# Redesigning a minibinder against the Head-to-tail stopper

The target is the Head-to-tail stopper, and the binder is an 86-residue minibinder.

Target sequence: MNAVVRKARKKPVDIEFMVWPGGAASATPVINWVLEMGGTARWREADATLPELITIDTLEGTMQASPGDVIIRGVEGEFYPCKPGIFRKTYDILEED

Starting binder sequence: SEASRRRFFAELLKAAEKSLKEHKGDGPVEVLVRGNPLPMTRKQRLILAKQASYAIRYYSGRSLEVLAEAVKLYMKKKFGYKDPDQ

Modelled complex:
């Protein structure tokens, strides 16, 4: 049987996230959150050629977040960055207290 | 200071790596960091060694400061770490 394109719909699940607006001060709590959840992450200051970044280690390799990106903790506890526009299109922010 | 942050990470890395070599189990083992006896699991030793290694090898200035702040905050919250340089 040859591989074929098939369709599926994701089950609705809640995730956790932080928005990183950019900057050193806001990076500290993001890195701490990742550490508390058992992951590793680091902030790199901008230089002449590259903008500032947060690097997040994943099982598949390293991922990079840019200022304004959303840092998502998925249902398996995995971390990954998401562009804010994509986040708004694909997630509803749950109302809290 | 930058020198204080580099010493912190150097001592953290040395202690975590020695502990990882000497103790292969997953359960918490006492790791002595800057006079603080910290009960670290294998996973905690691995993540702290990784952060310290990157700090020593690749980081300076504000990037090193941010990483030190985040790691020390984690260690304070998780183990009650008391920073001798404060």
């Amino acid at each position: 049987m040859n591989a074929v394109v098939r369709k599926a719909r994701k089950k609705p699940v809640d995730i956790e996230f932080m928005v990183w607006p950019g900057g050193a001060a806001s990076a500290t709590p993001v890195i701490n959150w990742v550490l508390e959840m058992g992951g590793t992450a680091r902030w790199r200051e901008a230089d002449a050629t590259l903008p500032e970044l947060i690097t997040i280690d994943t099982l598949e390799g390293t991922m990079q977040a840019s200022p304004g990106d959303v840092i998502i903790r998925g249902v398996e506890g995995e971390f990954y960055p998401c562009k804010p526009g994509i986040f708004r299109k694909t997630y509803d922010i749950l109302e809290e207290d | 200071s930058e020198a204080s942050r580099r010493r912190f990470f150097a001592e953290l890395l040395k202690a975590a790596e020695k502990s990882l070599k000497e103790h292969k189990g997953d359960g918490p083992v006492e790791v002595l960091v800057r006079g603080n006896p910290l009960p670290m699991t294998r996973k905690q030793r691995l993540i702290l060694a990784k952060q310290a290694s990157y700090a020593i090898r690749y980081y300076s200035g504000r990037s090193l400061e941010v990483l030190a702040e985040a790691v020390k905050l984690y260690m304070k919250k998780k183990f009650g770490y008391k920073d001798p340089d404060q």

Every structure and every binding effect described here was computed; none was measured.

## Ala70→Thr + Leu73→Ser

Both substitutions fell on the binder's third helix. Ala70 sat against the target's Thr28 and Ile31, and Leu73 rested on the target's Asn32. On this prediction, the pair would make binding much weaker, so the starting design remained the current lead. The model could not place the altered complex reliably, which leaves no trustworthy new contacts to describe. A plausible reason is that Thr brought bulk and polarity to a small nonpolar contact, while Ser gave up most of Leu73's nonpolar surface.

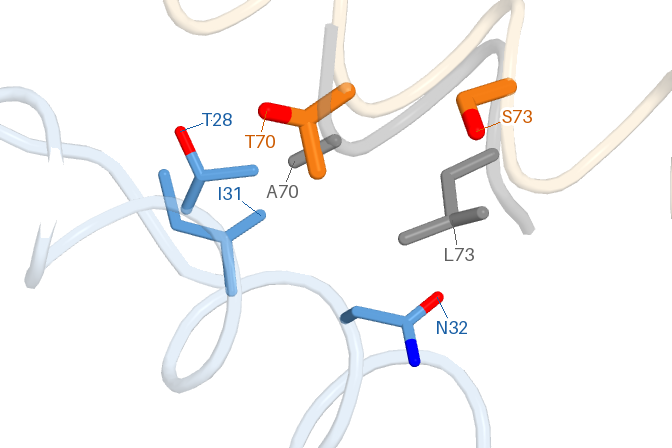
Ala70→Thr and Leu73→Ser near target residues Thr28, Ile31 and Asn32, with the old side chains in gray, the new ones in orange and the target's residues in blue. These views use one predicted model apiece and draw its polar contacts as dashes; the text goes by what most predictions agree on, which may be fewer bonds.

## Lys50→His + Ser63→Tyr

Lys50, on the binder's second helix, lay against the target's Thr40 and formed a salt bridge with its Asp57. Ser63, on helix 3, touched the target's Trp43 and hydrogen-bonded to the backbone of Glu45. The double variant was one to drop: it was predicted to bind the target far worse. Again the modelled complex was too uncertain for its contacts to be read. His is a weaker positive partner for Asp57 than Lys, and Tyr is much larger than Ser; either change could have hurt, and the pairing does not separate them.

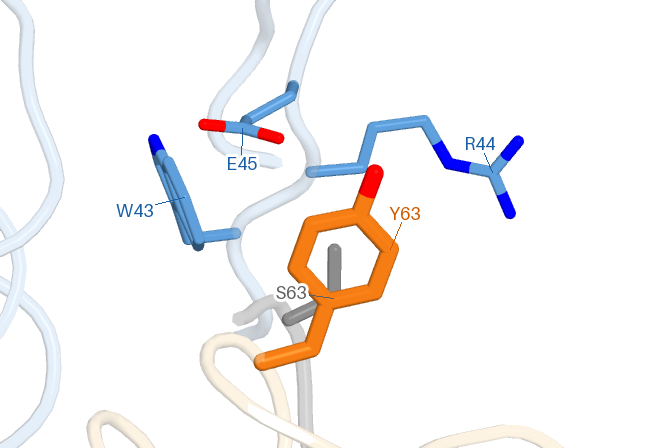
Ser63→Tyr near target residues Trp43, Arg44 and Glu45.

## Tyr54→Phe + Arg62→Lys

In the starting design, Tyr54 on helix 2 packed against the target's Arg42, while Arg62 on helix 3 contacted the target's Trp43 and Glu45. Probably, this pair left the binder holding the target more tightly, according to the model, and the candidate became the current lead. Phe54 kept its place on Arg42. Lys62 kept both of its predecessor's contacts and added Ala24, and the binder's unchanged Tyr59 gained a hydrogen bond to the backbone of Trp43. The likely lesson is that position 54 needs an aromatic ring more than a hydroxyl, though the gain belongs to the pair.

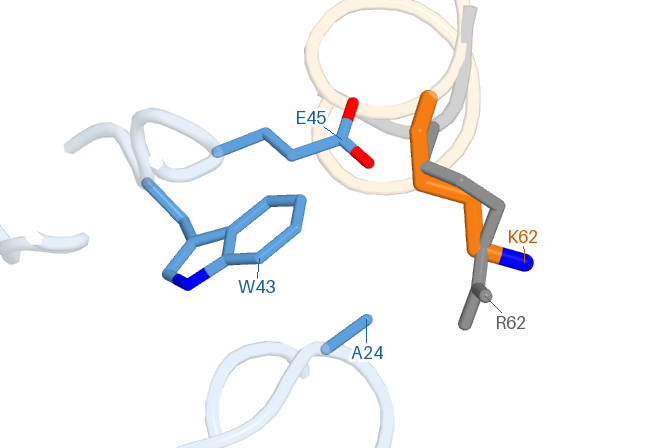
Arg62→Lys near target residues Ala24, Trp43 and Glu45.

## Ile47→His + Glu69→Leu

Ile47, on helix 2, packed against the target's Gly38 and Thr40. Glu69, on helix 3, touched Thr28 and hydrogen-bonded to it. In this variant, predicted recognition of the target was much poorer than in the current lead, which stayed in place. His47 actually made more contacts, adding Gly39 and a hydrogen bond to the backbone of Gly38. Leu69 still touched Thr28 but lost the hydrogen bond, and Lys62 let go of Glu45. Exchanging a nonpolar side chain for polar His at 47 may have cost more than the extra contacts returned.

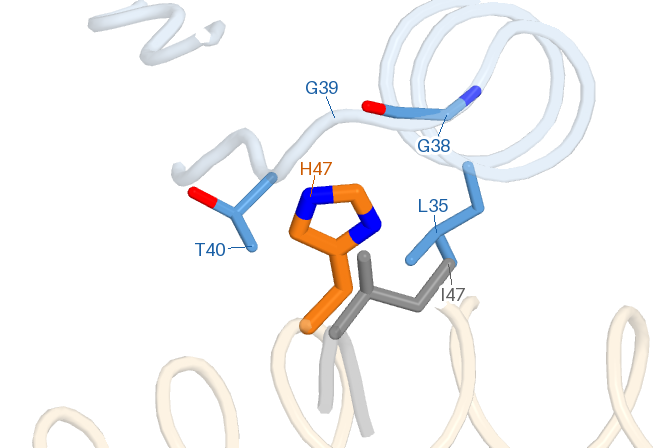
Ile47→His near target residues Leu35, Gly38, Gly39 and Thr40.

## Gln51→Lys + Lys77→Arg

Gln51, on helix 2, rested on the target's Thr40 and hydrogen-bonded to the backbone of Ala41. Lys77, near the end of helix 3, formed a salt bridge with the target's Glu36. Here's the takeaway for the pair: predicted binding deteriorated badly, and the current lead was kept. No dependable arrangement emerged from the model. Arg77 preserved the positive charge opposite Glu36, so the more obvious suspect is Lys51, which put a charge where a neutral side chain had made a hydrogen bond. That remains an inference, since the two were changed together.

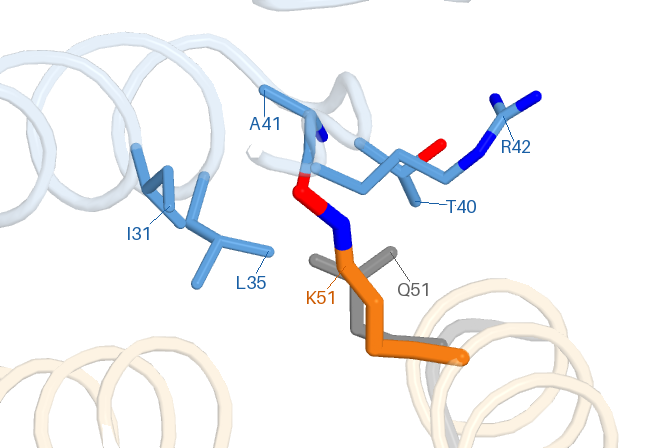
Gln51→Lys near target residues Ile31, Leu35, Thr40, Ala41 and Arg42.

## Ile47→Val + Phe54→Asp

Both residues sit on helix 2. In the current lead, Ile47 contacted the target's Gly38 and Thr40, and Phe54 lay against Arg42. On this prediction, the pair would make binding weaker, and it was not carried forward. Val47 shifted to Gly39, and Asp54 made no lasting contact with the target, even though its negative charge might have been expected to attract Arg42. Tyr59 picked up a hydrogen bond to Arg42 but lost its contacts with Trp43. The absence of an aromatic surface against Arg42 is a likely part of the cost.

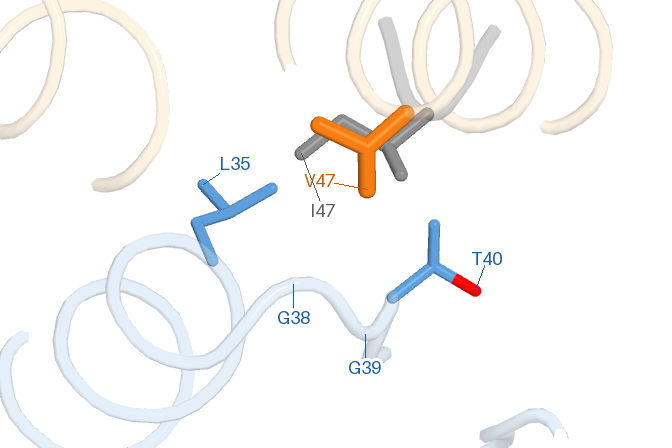
Ile47→Val near target residues Leu35, Gly38, Gly39 and Thr40.

## Val66→Phe + Tyr74→Ala

On helix 3, Val66 packed against the target's Ala24 and Trp43. Tyr74 covered Leu35 and Glu36, and its backbone hydrogen-bonded to Asn32. This variant was another to set aside: it was predicted to bind the target far worse than the current lead. Its pose was too unsure to yield new contacts. Ala74 is far smaller than Tyr and would have given up most of the side chain lying over Leu35 and Glu36, while Phe66 added bulk beside Ala24. Either could have contributed.

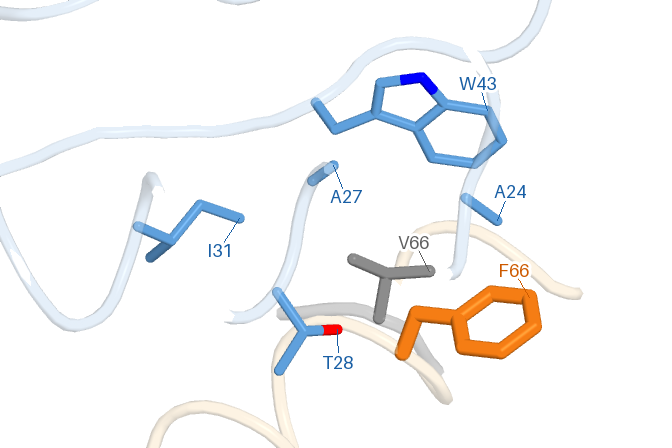
Val66→Phe, laid onto the earlier design's pose, near target residues Ala24, Ala27, Thr28, Ile31 and Trp43.

## Tyr59→Asn + Val71→Ser

Tyr59, in the loop before helix 3, packed against the target's Arg42 and Trp43 and hydrogen-bonded to the backbone of Trp43. Val71, on helix 3, only grazed the target's Leu35. Probably, this pair left the binder holding the target less tightly, by the model's estimate, and the current lead stood. Asn59 reached nothing consistently, Ser71 still grazed Leu35, and Ser63 lost its hydrogen bond to the backbone of Glu45. Ile47 gained Gly39. Losing the aromatic ring at 59 may have contributed, but the pair does not settle how much.

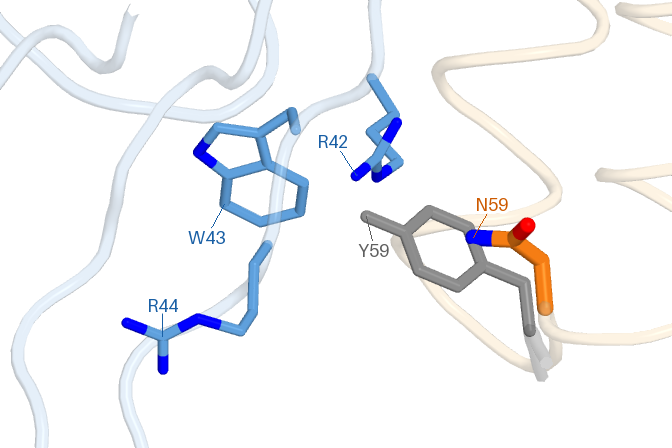
Tyr59→Asn near target residues Arg42, Trp43 and Arg44.

## Val66→Phe + Tyr74→Phe

This candidate again placed Phe at 66, where Val touched the target's Ala24 and Trp43, but kept a ring at 74, where Tyr met Leu35 and Glu36 and bonded to Asn32 through its backbone. In this variant, predicted recognition of the target was much poorer than in the current lead, so it was dropped. Yet both new residues retained all of those contacts. Elsewhere, Leu73 lost Asn32, and the salt bridge to Glu36 passed from Lys77 to Lys78, while the backbone of Ala70 gained a hydrogen bond to Asn32. These modest shifts do not explain so large a decline.

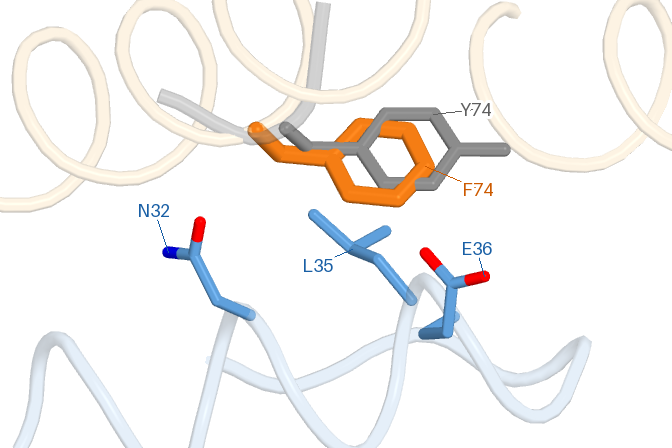
Tyr74→Phe near target residues Asn32, Leu35 and Glu36.

## Ala10→Glu + Ser63→Glu

Ala10, on helix 1, had no lasting contact with the target. Ser63, on helix 3, hydrogen-bonded to the backbone of the target's Glu45. Here's the takeaway for this pair: predicted binding improved, and the candidate became the current lead. Glu63 kept the hydrogen bond and also packed against Trp43 and Arg44, while Leu67 gained a contact with Ile31. In exchange, Tyr59 lost its packing on Trp43 and Lys62 its contact with Glu45. Glu's longer, negatively charged side chain plausibly suits a site beside Arg44. Glu10 still touched nothing on the target, but its contribution was not tested separately.

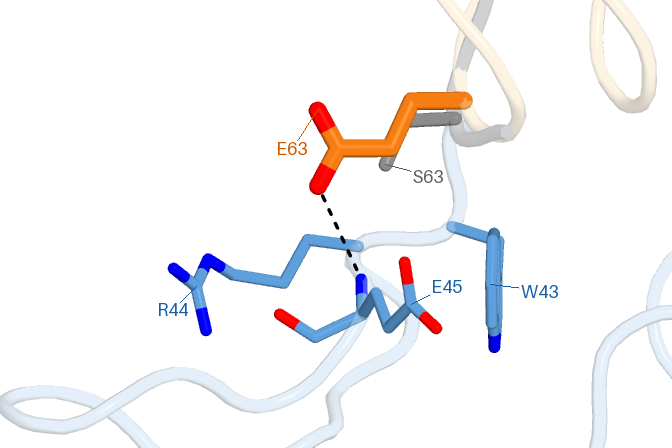
Ser63→Glu near target residues Trp43, Arg44 and Glu45.

## Glu69→Asp + Lys77→Asp

Both positions are on helix 3: Glu69 packed against and hydrogen-bonded to the target's Thr28, and Lys77 held its salt bridge with Glu36. On this prediction, the pair would make binding much weaker, and the current lead was retained. Neither Asp kept a lasting contact. Phe54 also lost Arg42, and the hydrogen bonds from Tyr59 to Trp43 and from the backbone of Tyr74 to Asn32 disappeared. Ile47 gained Gly39 and Thr40, and Lys50 a salt bridge with Asp57, without rescuing the prediction. At 77, a negative charge replaced a positive one facing Glu36, a likely source of repulsion.

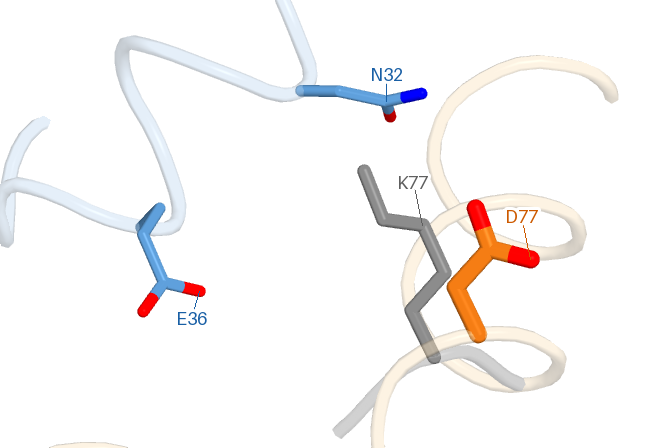
Lys77→Asp near target residues Asn32 and Glu36.

## Phe54→Tyr + Tyr59→Ala

Phe54 packed against the target's Arg42. Tyr59 touched the same arginine and hydrogen-bonded to the backbone of Trp43. This variant brought no gain and no loss: it was predicted to bind about as well as the current lead, which was not replaced. Tyr54 stayed on Arg42, whereas Ala59 made no steady contact. Lys62 gained Ala24, and Leu67 lost Ile31. An aromatic ring at 54 may be enough to hold Arg42. The result also cautions against blaming the earlier Tyr59→Asn decline simply on the loss of Tyr59's contacts.

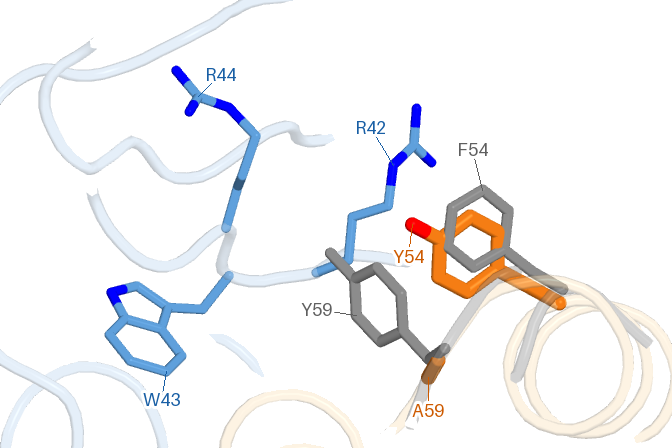
Tyr59→Ala and Phe54→Tyr near target residues Arg42, Trp43 and Arg44.

## Lys62→Leu + Glu69→Arg

In the current lead, Lys62 packed against the target's Trp43, and Glu69 both touched and hydrogen-bonded to Thr28. Probably, this pair left the binder holding the target just as tightly, on the model's reckoning, and it was not carried forward. Leu62 covered both Ala24 and Trp43, a sensible match for a nonpolar side chain. Arg69 remained against Thr28 without the hydrogen bond. Glu63 moved against the target's Glu45, bringing like charges close together. In this pairing, at least, neither Lys62's charge nor Glu69's hydrogen bond appeared essential.

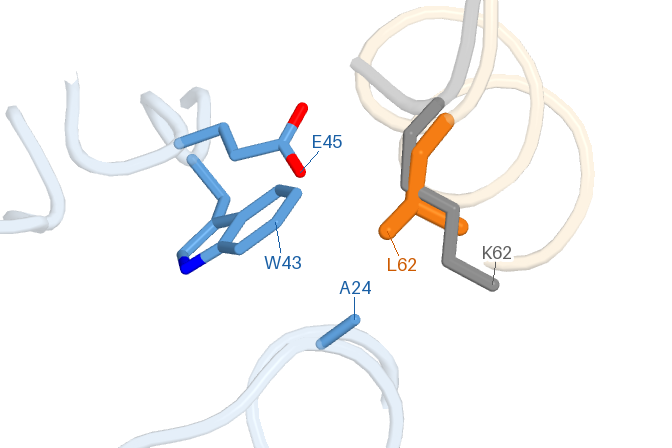
Lys62→Leu near target residues Ala24, Trp43 and Glu45.

## Glu63→Ala + Ala70→Lys

Glu63 packed against the target's Trp43 and Arg44 and hydrogen-bonded to the backbone of Glu45. Farther along helix 3, Ala70 fitted against Thr28 and Ile31. In this variant, predicted recognition of the target was much poorer than in the current lead, which held its place. The model gave no reliable contacts for either new residue. Ala63 could not supply Glu's charge or side-chain hydrogen bond, and Lys70 brought length and charge to a contact that includes nonpolar Ile31. Both are reasonable suspects.

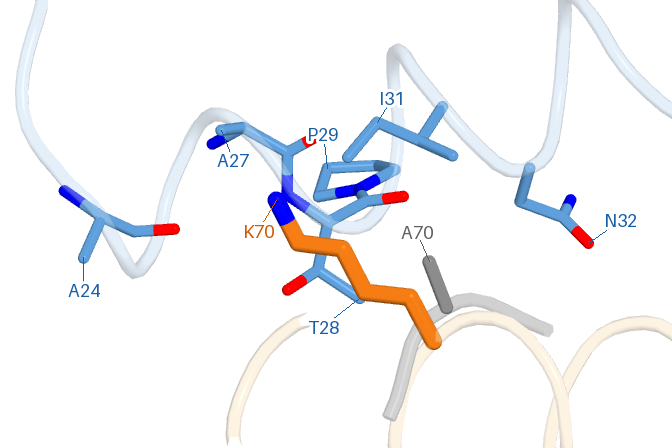
Ala70→Lys, laid onto the earlier design's pose, near target residues Ala24, Ala27, Thr28, Pro29, Ile31 and Asn32.

## Glu63→Asp + Lys77→Leu

This candidate shortened the acid at 63, which had contacted the target's Trp43, Arg44 and the backbone of Glu45, and replaced Lys77, the salt-bridge partner of Glu36. Here's the takeaway: predicted binding deteriorated sharply, and the current lead remained. Asp63 kept Arg44 and the backbone hydrogen bond but lost Trp43, with its charge now close to that of Glu45. Leu77 only brushed Asn32. Lys78 took over the salt bridge to Glu36, but Glu69 lost Thr28 and Leu73 lost Asn32. Asp's shorter side chain may explain the lost Trp43 contact; the full decline cannot be assigned to either substitution.

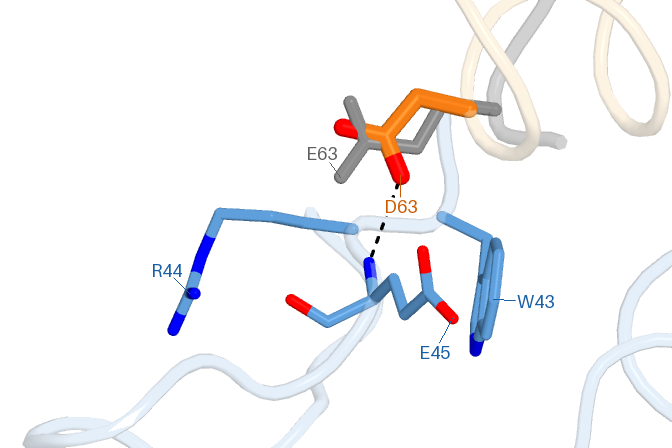
Glu63→Asp near target residues Trp43, Arg44 and Glu45.

## Phe54→Asn + Glu63→Asp

Phe54's contact was the target's Arg42; Glu63's were Trp43, Arg44 and the backbone of Glu45. On this prediction, the pair would make binding much weaker, and it was discarded. Asn54 did little more than graze Thr40. Asp63 formed a salt bridge with Arg42 and kept Arg44 and the hydrogen bond to Glu45, but again lost Trp43. Tyr59's hydrogen bond to Trp43 and Glu69's contacts with Thr28 also vanished, while Ile47 gained Gly39 and Thr40. The new salt bridge evidently did not make up for the losses, among them the aromatic ring on Arg42.

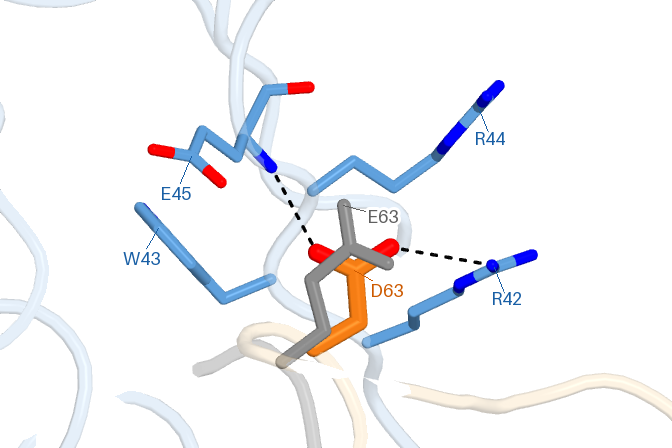
Glu63→Asp near target residues Arg42, Trp43, Arg44 and Glu45.

## Glu63→Asp + Leu67→Trp

Here the shorter acid at 63, in place of a Glu touching the target's Trp43, Arg44 and Glu45, was joined by a change at Leu67, which packed against Ile31. This variant, too, was one to drop: it was predicted to bind the target far worse than the current lead. The modelled arrangement was too uncertain to show where either new residue settled. Trp is much bulkier than Leu and may not have fitted beside Ile31, but Asp63 could equally have contributed.

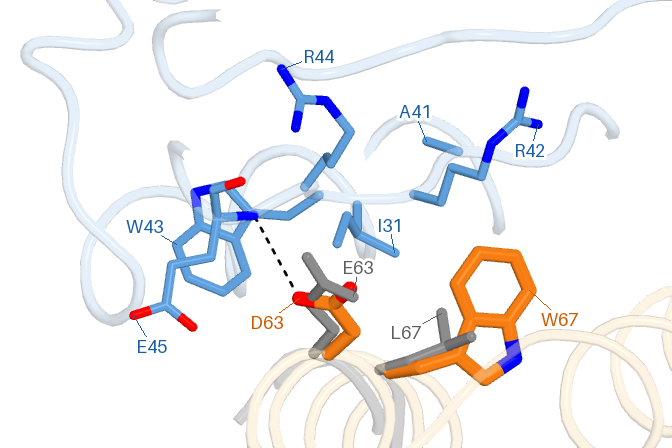
Glu63→Asp and Leu67→Trp near target residues Ile31, Ala41, Arg42, Trp43, Arg44 and Glu45.

## Gln51→Leu + Leu67→Gln

Gln51 contacted the target's Thr40 and hydrogen-bonded to the backbone of Ala41; Leu67 lay on Ile31. Probably, this exchange of polar and nonpolar residues left the binder holding the target much less tightly, as the model saw it, and the current lead survived. Leu51 packed against Leu35 and Thr40, while Gln67 made its own hydrogen bond to the backbone of Ala41 but left Ile31. Ile47 exchanged Gly38 for Thr40, Lys50 lost Thr40, and Tyr59 lost its hydrogen bond to Trp43. Moving the polar group to 67 apparently did not replace what Gln51 and Leu67 had provided together.

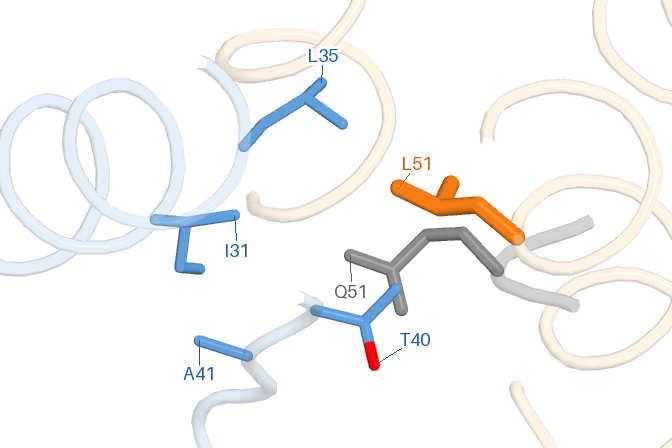
Gln51→Leu near target residues Ile31, Leu35, Thr40 and Ala41.

## Phe54→Trp + Tyr59→Pro

Phe54 packed against the target's Arg42, which Tyr59 also touched while hydrogen-bonding to the backbone of Trp43. In this variant, predicted recognition of the target was about equal to that of the current lead, so no replacement was made. Trp54 kept Arg42, and Pro59 made no steady contact. Ser60 gained a hydrogen bond to Glu45 and Lys62 packed against it, but Glu63's like charge also came close. Leu67 lost Ile31, and Glu69 its packing on Thr28. Another aromatic ring on Arg42 probably helped preserve the prediction.

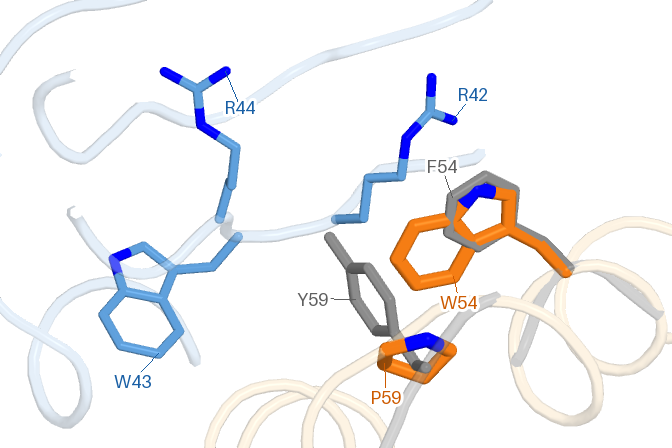
Tyr59→Pro and Phe54→Trp near target residues Arg42, Trp43 and Arg44.

## The overall best design

The overall best was the Ala10→Glu + Ser63→Glu candidate, which also carried Tyr54→Phe and Arg62→Lys. It was predicted to bind far better than the starting design, with a confidently modelled interface.

Final binder sequence: SEASRRRFFEELLKAAEKSLKEHKGDGPVEVLVRGNPLPMTRKQRLILAKQASFAIRYYSGKELEVLAEAVKLYMKKKFGYKDPDQ

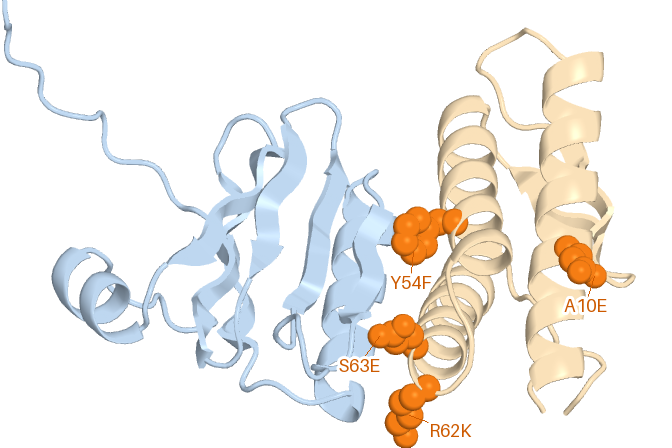
The whole final complex, with the target in pale blue, the binder in pale orange and the side chains that differ from the start shown as orange spheres.

## What this target wants from a binder

The predictions favor an interface carried by helix 2, helix 3 and the loop between them. At 54, they favor an aromatic side chain against the target's Arg42: Phe, Tyr and Trp all served, while Asp and Asn appeared only in weaker candidates. Tyr59 adds contacts, but Ala and Pro were tolerated there when 54 stayed aromatic.

At 63, Glu is the favored choice, reaching Trp43 and Arg44 while bonding to the backbone of Glu45. Tyr, Ala and Asp all appeared in much weaker candidates, though always with a partner change. Position 62 is more forgiving: Lys worked, and Leu held steady beside Trp43.

Around Ile31, the predictions favor small Ala at 70 and nonpolar Leu at 67. At 47, nonpolar Ile is the safest choice, and at 51, neutral, hydrogen-bonding Gln. Lys77 suits Glu36, and an acid there is best avoided. Tyr74 and Val66 are best left alone, although the contacts do not fully explain why. Glu69 looks replaceable by Arg, but not clearly by Leu or Asp. Because the substitutions were made in pairs, most of these preferences remain provisional until each change is tested alone.